The starting design is a 94-residue minibinder that lays a strand, a loop and a helix against its target, a DUF427 domain-containing protein from Gammaproteobacteria.

Target sequence: MSDTDRIAIHDAAGTSQVFWGEHQIAKTTAARVLAETGYPERLYIPMDAVATDMLVVSDTMTHCPYKGDATYYHVHIDGEQLDDAAWCYARPIDAVAAIAGHLAFDHHALTIERPD

Starting binder: MRSLKSLEKLIEEGKKLISDEFEIYAEINGKYLEVIIEQKEPDEDGYISRVSAYLNLETKEIRSPPEVYYVPSDSYPSSHIRLAKKILREYLKQ

The structures and changes in binding described here come from a model's assessment of each mutant's interface, so all are computed and none measured.

The binder's fifth strand pairs with the backbone of target H63 through Y69 and V71. The following loop lies against target Y39 and points binder D74 at target Y44 and W87. The binder's second helix then presents R82, K85 and R89 to the target's acidic D83 and D84. All mutations are in the binder, and each mutant is built on and compared with the working design, the best so far.

## Mutant 1: S75→A

S75→A outperforms the starting design in silico. Alanine keeps this loop position against target Y39 but loses its backbone hydrogen bond to target R42. Elsewhere, binder S64 gains packing and hydrogen bonds with target D59, so the benefit may come from a small change in how the binder sits. A75 is carried forward.

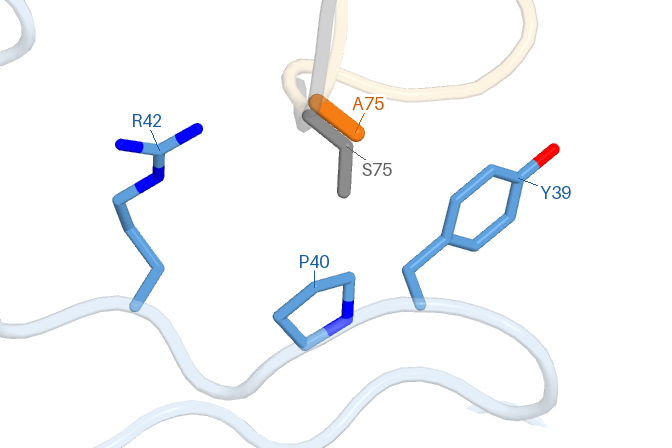
S75→A near target Y39 and R42, with the old side chain gray, the new one orange and target residues blue. The close-ups each come from a single predicted structure, whose polar contacts are dashed; the text goes by what most predictions agree on, which may be fewer bonds.

## Mutant 2: D43→N + R82→I

D43→N + R82→I underperforms badly in silico. Binder D43, in a loop, only grazes target Y66, whereas helix residue R82 lies against target D83 and H107 and hydrogen-bonds to the backbone of target D84 and D106. The mutant cannot be placed reliably. Losing arginine is the likelier cause, though the pair does not isolate it.

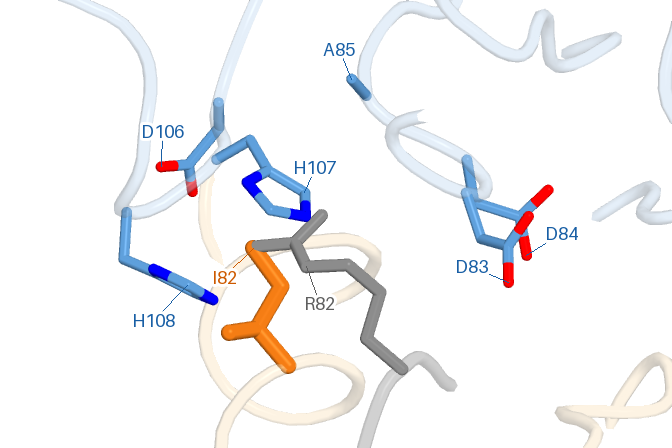
R82→I near target D83, D84, D106 and H107.

## Mutant 3: P77→F + K85→R

In silico, P77→F + K85→R underperforms by a wide margin. Both lie in the binder's second helix. Phenylalanine presses against target T62 and Y72, which proline hardly reaches. Arginine keeps lysine's salt bridge to target D84 but loses the one to D59, and binder V68 leaves target M61. Added bulk at either position may unsettle the fit.

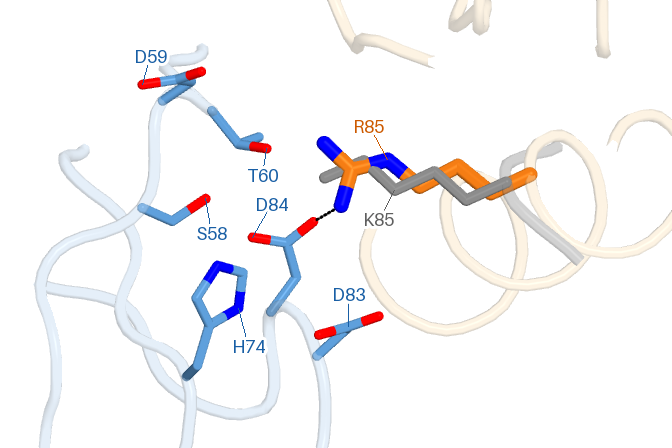
K85→R near target D59 and D84.

## Mutant 4: S64→P + P72→S

S64→P + P72→S comes out about level with the working design in silico. Proline still rests on target D59 and T60 without serine's hydrogen bonds, and binder position 72 keeps its backbone bond to target R6. New packing, including binder D74 against target K67, may offset the losses. Neither loop mutation is kept.

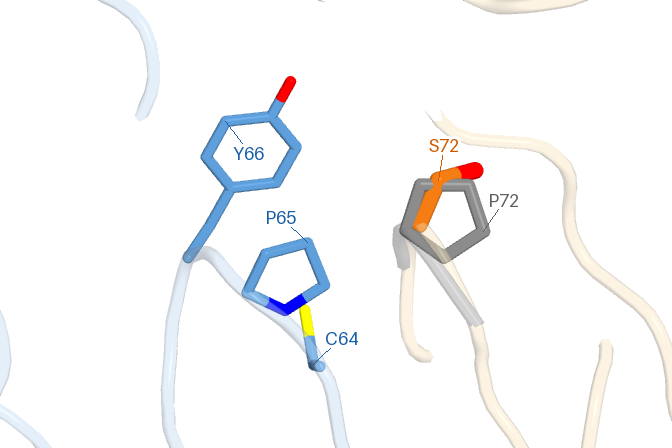
P72→S near target C64, P65 and Y66.

## Mutant 5: R82→N

R82→N on its own underperforms severely in silico. Asparagine touches target D83 and bonds to its backbone, but arginine's contacts with target D84, D106 and H107 disappear. This helix position probably needs arginine's reach and its guanidinium group, which can donate hydrogen bonds to separate backbone carbonyls.

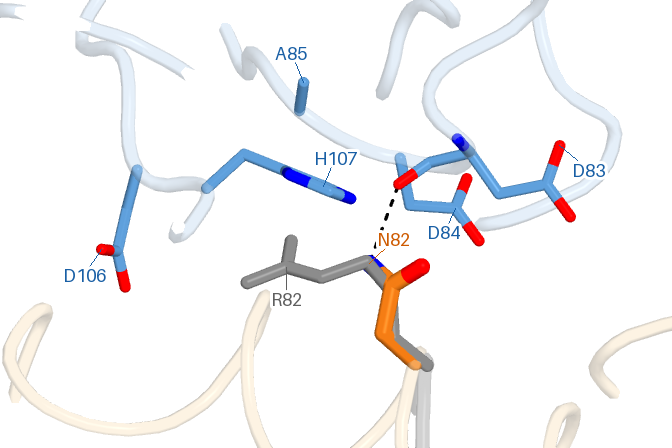
R82→N near target D83, D84, D106 and H107.

## Mutant 6: S64→K + Y69→L

The pair S64→K + Y69→L underperforms in silico. Lysine stays against target D59 and T60 but trades serine's hydrogen bonds for one to the D59 backbone. On the strand, leucine keeps the pairing with target H63 and extends it to M61. Binder K85 loses its salt bridge to target D59, but that also happens at no net cost in mutant 4, so the contacts leave the decline unexplained.

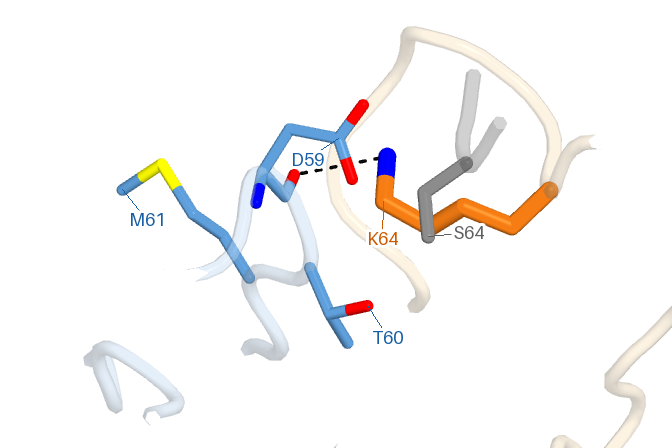
S64→K near target D59, T60 and M61.

## Mutant 7: R82→Y

With R82→Y, the binder greatly underperforms in silico. No dependable arrangement of the complex emerges. Tyrosine is large, but its rigid, neutral ring presumably cannot reproduce arginine's bonds to the backbone of target D84 and D106. Size alone appears insufficient here.

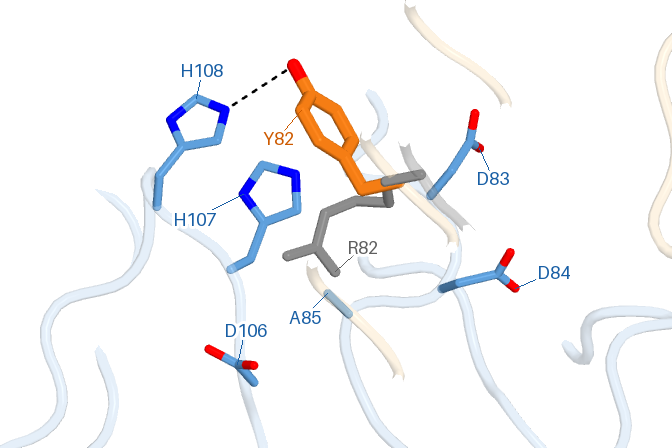
R82→Y near target D84, D106 and H107.

## Mutant 8: D74→H

D74→H underperforms sharply in silico. The loop aspartate hydrogen-bonds to target Y44 and W87 and, through its backbone, to target R42. Histidine abandons these partners for target R6, Y39 and Y66. Although aspartate lies near the like charge of target E36, its polar network seems worth more than any relief from repulsion.

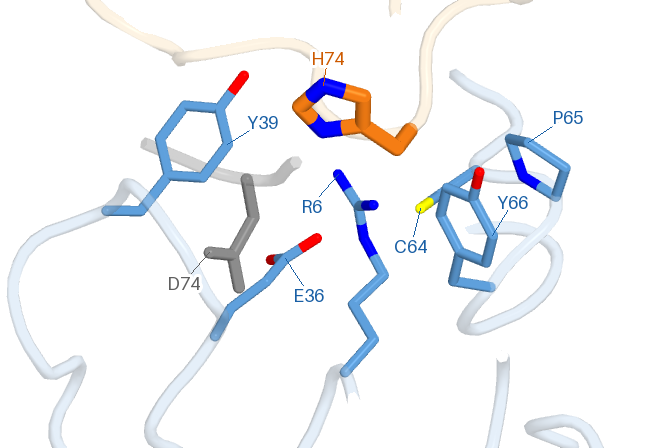
D74→H near target R6, Y39 and Y66, with the old binder laid onto the new pose.

## Mutant 9: V68→Q + D74→Y

Together, V68→Q + D74→Y underperform heavily in silico, and the binder's position becomes uncertain. One mutation replaces a loop valine lying along target M61, T62 and H63, and the other removes the carboxylate bonded to target Y44 and W87. Mutant 8 suggests that losing aspartate could suffice, but glutamine may contribute.

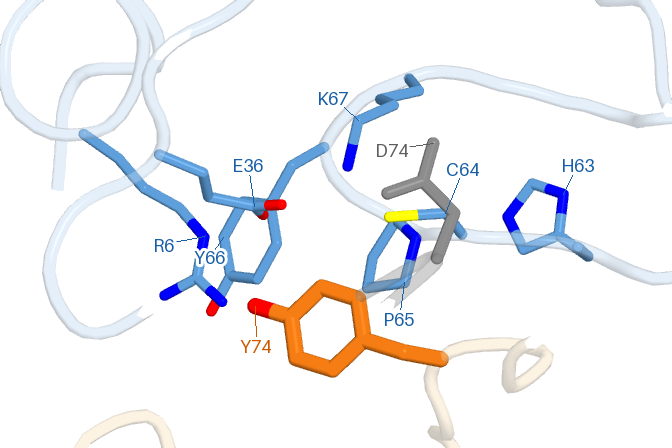
D74→Y near target E36, Y66 and K67, with the mutant laid onto the earlier design's pose.

## Mutant 10: Y47→F + S73→K

Y47→F + S73→K substantially underperforms in silico. Phenylalanine preserves the packing against target P65 and Y66. Lysine still touches target Y39 but loses serine's hydrogen bond to target E36 and forms no salt bridge in exchange. A nearby opposite charge evidently does not guarantee an ion pair, though neither loop mutation is tested alone.

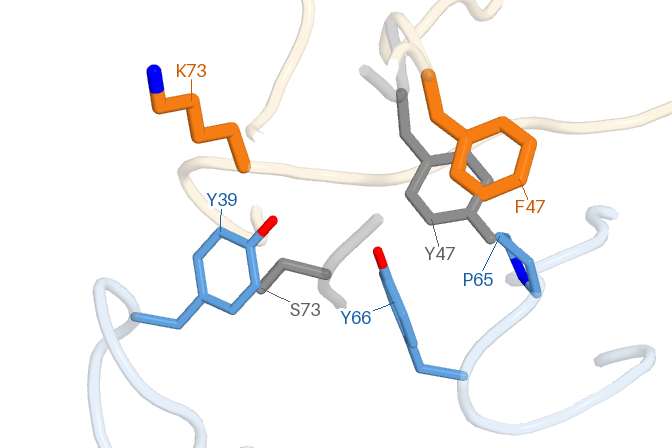
Y47→F + S73→K near target Y39, P65 and Y66, with the old binder laid onto the new pose.

## Mutant 11: D74→P

In silico, D74→P underperforms by a long way. Proline contacts target R6 and Y66, and the hydrogen bonds to target R42, Y44 and W87 are gone. It has neither a carboxylate nor a backbone NH, and its ring may also distort the loop.

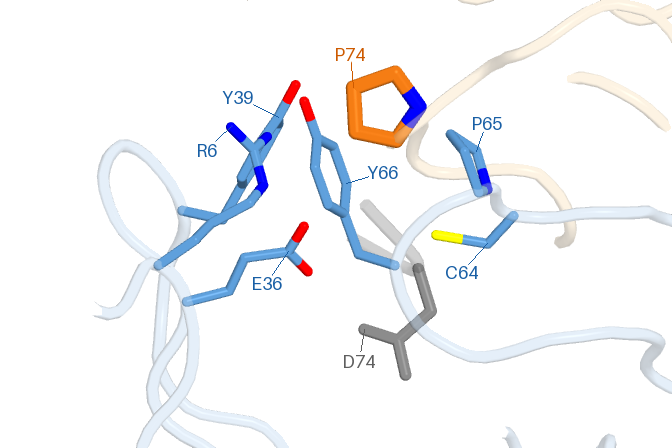
D74→P near target R6 and Y66, with the old binder laid onto the new pose.

## Mutant 12: D43→S + R89→Q

D43→S + R89→Q underperforms in silico. Serine gives up a marginal contact with target Y66, while glutamine reduces the helix's salt bridge with target D83 to a glancing touch. A new bridge from binder D45 to target R6 does not make up the difference. The lost positive charge is the more plausible cause, but it is not isolated.

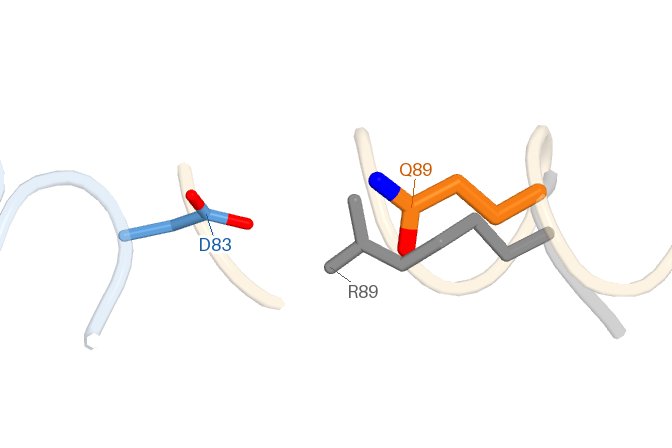
R89→Q beside target D83.

## Mutant 13: K85→I

The K85→I mutant underperforms drastically in silico and has no trustworthy placement on the target. Lysine reaches from the helix to bridge target D59 and D84. Short, nonpolar isoleucine cannot pair with either carboxylate, which probably explains the drop.

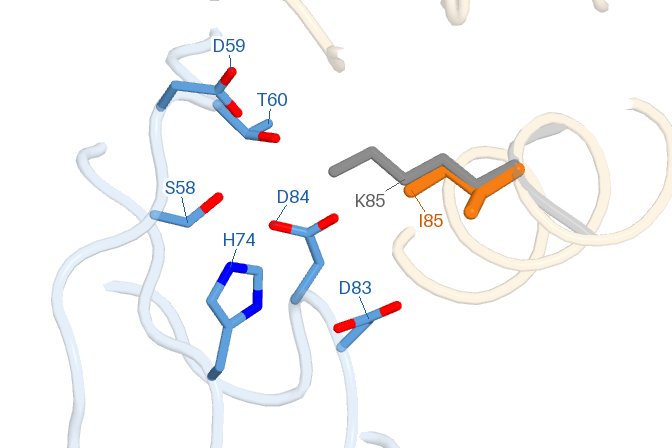
K85→I near target D59 and D84, with the mutant laid onto the earlier design's pose.

## Mutant 14: P72→L + S78→A

P72→L + S78→A outperforms the working design in silico. Leucine keeps the loop's backbone bond to target R6 and adds nonpolar contact with target P65. On the helix, alanine stays against target W87 while giving up serine's bonds to the backbone of target D84 and D106. Binder D74 now presses against target K67 and switches a hydrogen bond from target W87 to Y89. The credit cannot be divided, and both mutations join A75.

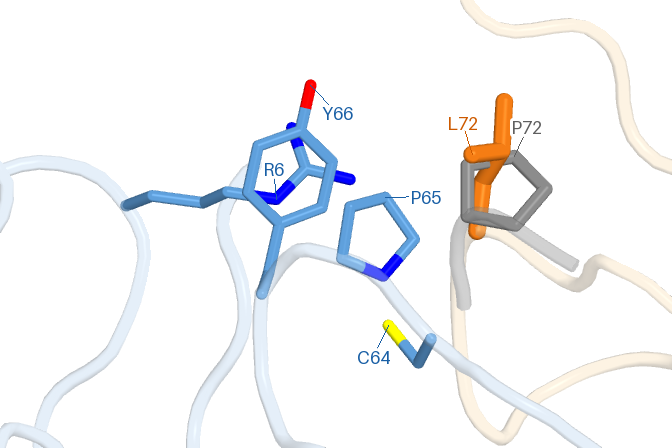
P72→L near target R6 and P65.

## Mutant 15: V71→A

V71→A underperforms the new working design in silico. The strand's backbone pairing with target H63 survives, but valine's packing against target T62 and C64 is lost, and binder S64 lets go of target D59. The branched side chain seems to supply a fit that backbone bonds alone do not.

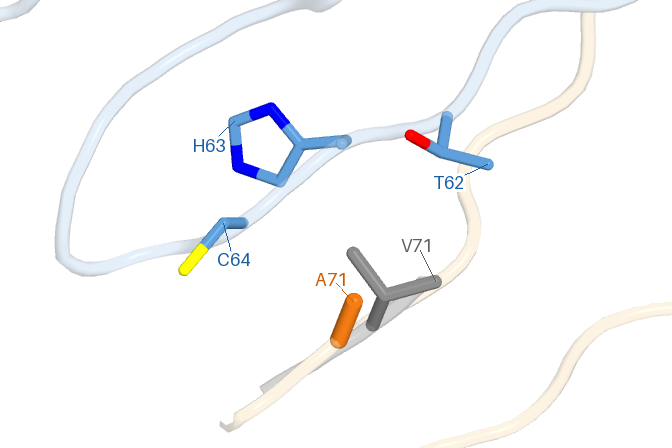
V71→A near target T62, H63 and C64.

## Mutant 16: D74→N + R82→W

Combining D74→N + R82→W makes the binder underperform severely in silico, with no reliable bound structure. Asparagine removes the charge that now pairs with target K67, and tryptophan replaces the arginine bonded to the backbone of target D84 and D106. Both positions are sensitive in single mutants, so either could be responsible.

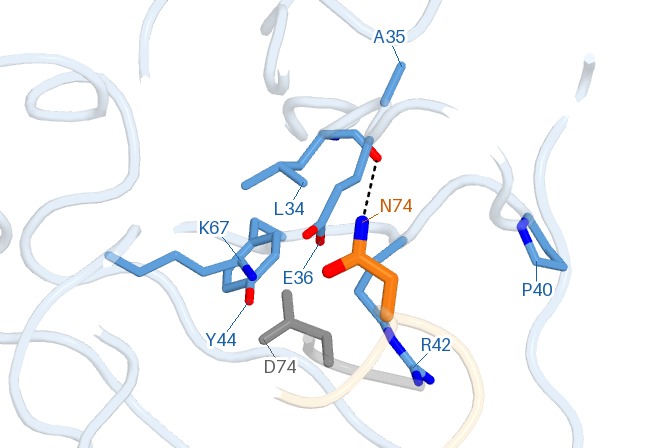
D74→N near target E36, R42, Y44 and K67.

## Mutant 17: S64→H

In silico, S64→H underperforms. Histidine remains against target D59 and T60 but exchanges serine's hydrogen bonds with them for one to the backbone of target M61. Since the proline mutant loses those bonds too and holds level, while the lysine mutant declines, this loop may simply prefer a compact residue.

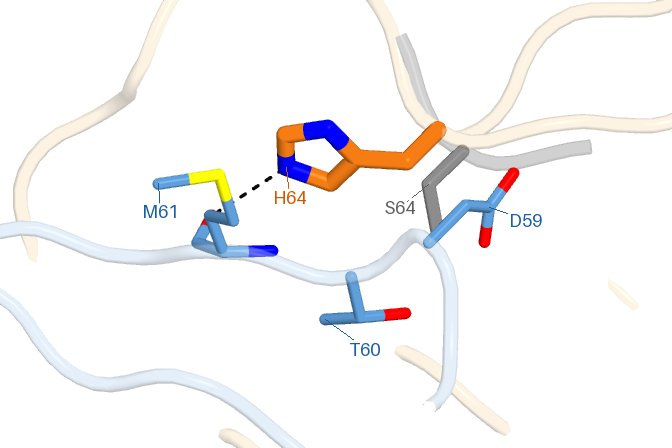
S64→H near target D59, T60 and M61.

## Mutant 18: D74→E

D74→E underperforms by a large margin in silico. Glutamate retains the salt bridge to target K67 and the hydrogen bond to target Y44, but loses target R42 and Y89, and binder L72 comes off target P65. With charge unchanged, the likely problem is an extra methylene in a closely fitted site.

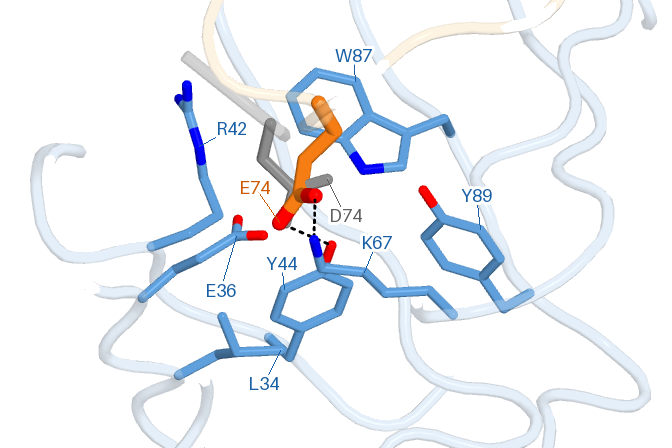
D74→E near target R42, Y44, K67 and Y89.

## Mutant 19: Y69→N

Y69→N outperforms the working design in silico. Asparagine keeps the strand's pairing with target H63 and its contact with T62, and adds a hydrogen bond to the backbone of target M61. Binder P66 also settles against that methionine, while binder S64 loses its side-chain bonds to target D59 and T60. A short amide appears to suit this strand edge better than an aromatic ring, and N69 is kept.

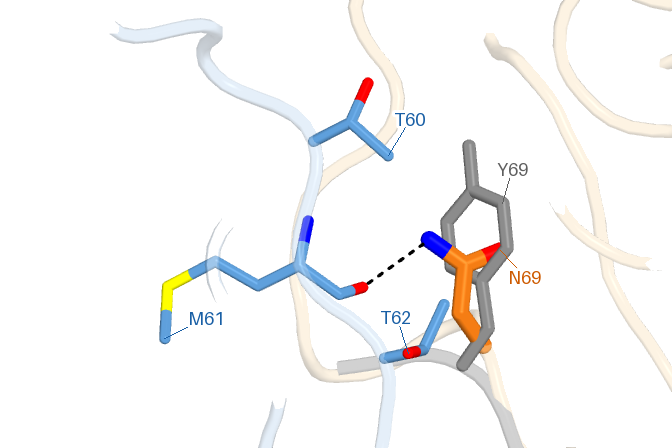
Y69→N near target T60, M61 and T62.

## The resulting design

The best design overall carries Y69→N + P72→L + S75→A + S78→A. It far outperforms the start in silico, and its interface is predicted with confidence.

Final binder: MRSLKSLEKLIEEGKKLISDEFEIYAEINGKYLEVIIEQKEPDEDGYISRVSAYLNLETKEIRSPPEVNYVLSDAYPASHIRLAKKILREYLKQ

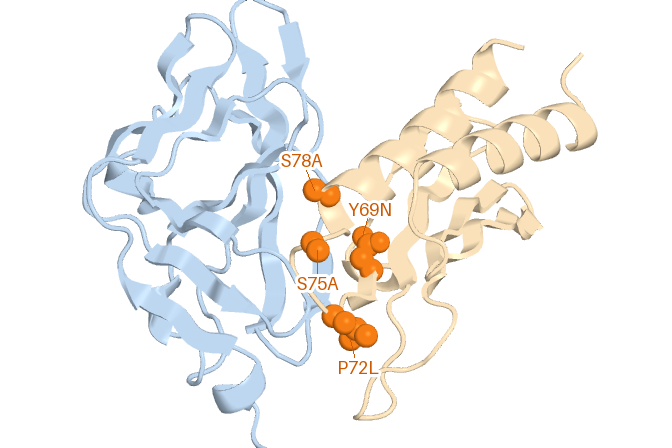
The whole final complex, with the target pale blue, the binder pale orange and side chains that differ from the start as orange spheres.

## What this target wants

The predictions favor aspartate at binder position 74, nestled among target R42, Y44, K67 and W87. Every replacement tried fares far worse, even glutamate. On the helix they favor long, basic side chains: R82 for the backbone of target D84 and D106, K85 between target D59 and D84, and, less certainly, R89 beside target D83.

Along the target strand from M61 to C64, they favor backbone pairing supported by a branched valine at binder position 71, a hydrogen-bonding asparagine at 69 and probably a compact residue at 64. Alanine suits binder position 75, while leucine at 72 and alanine at 78 are supported only as a pair.

To preserve predicted binding, avoid changing the length or charge of binder D74, replacing binder R82 or K85 with neutral residues, or trimming binder V71. Hydrogen bonds are not all equally worth keeping, since each improvement gives some up while gaining packing.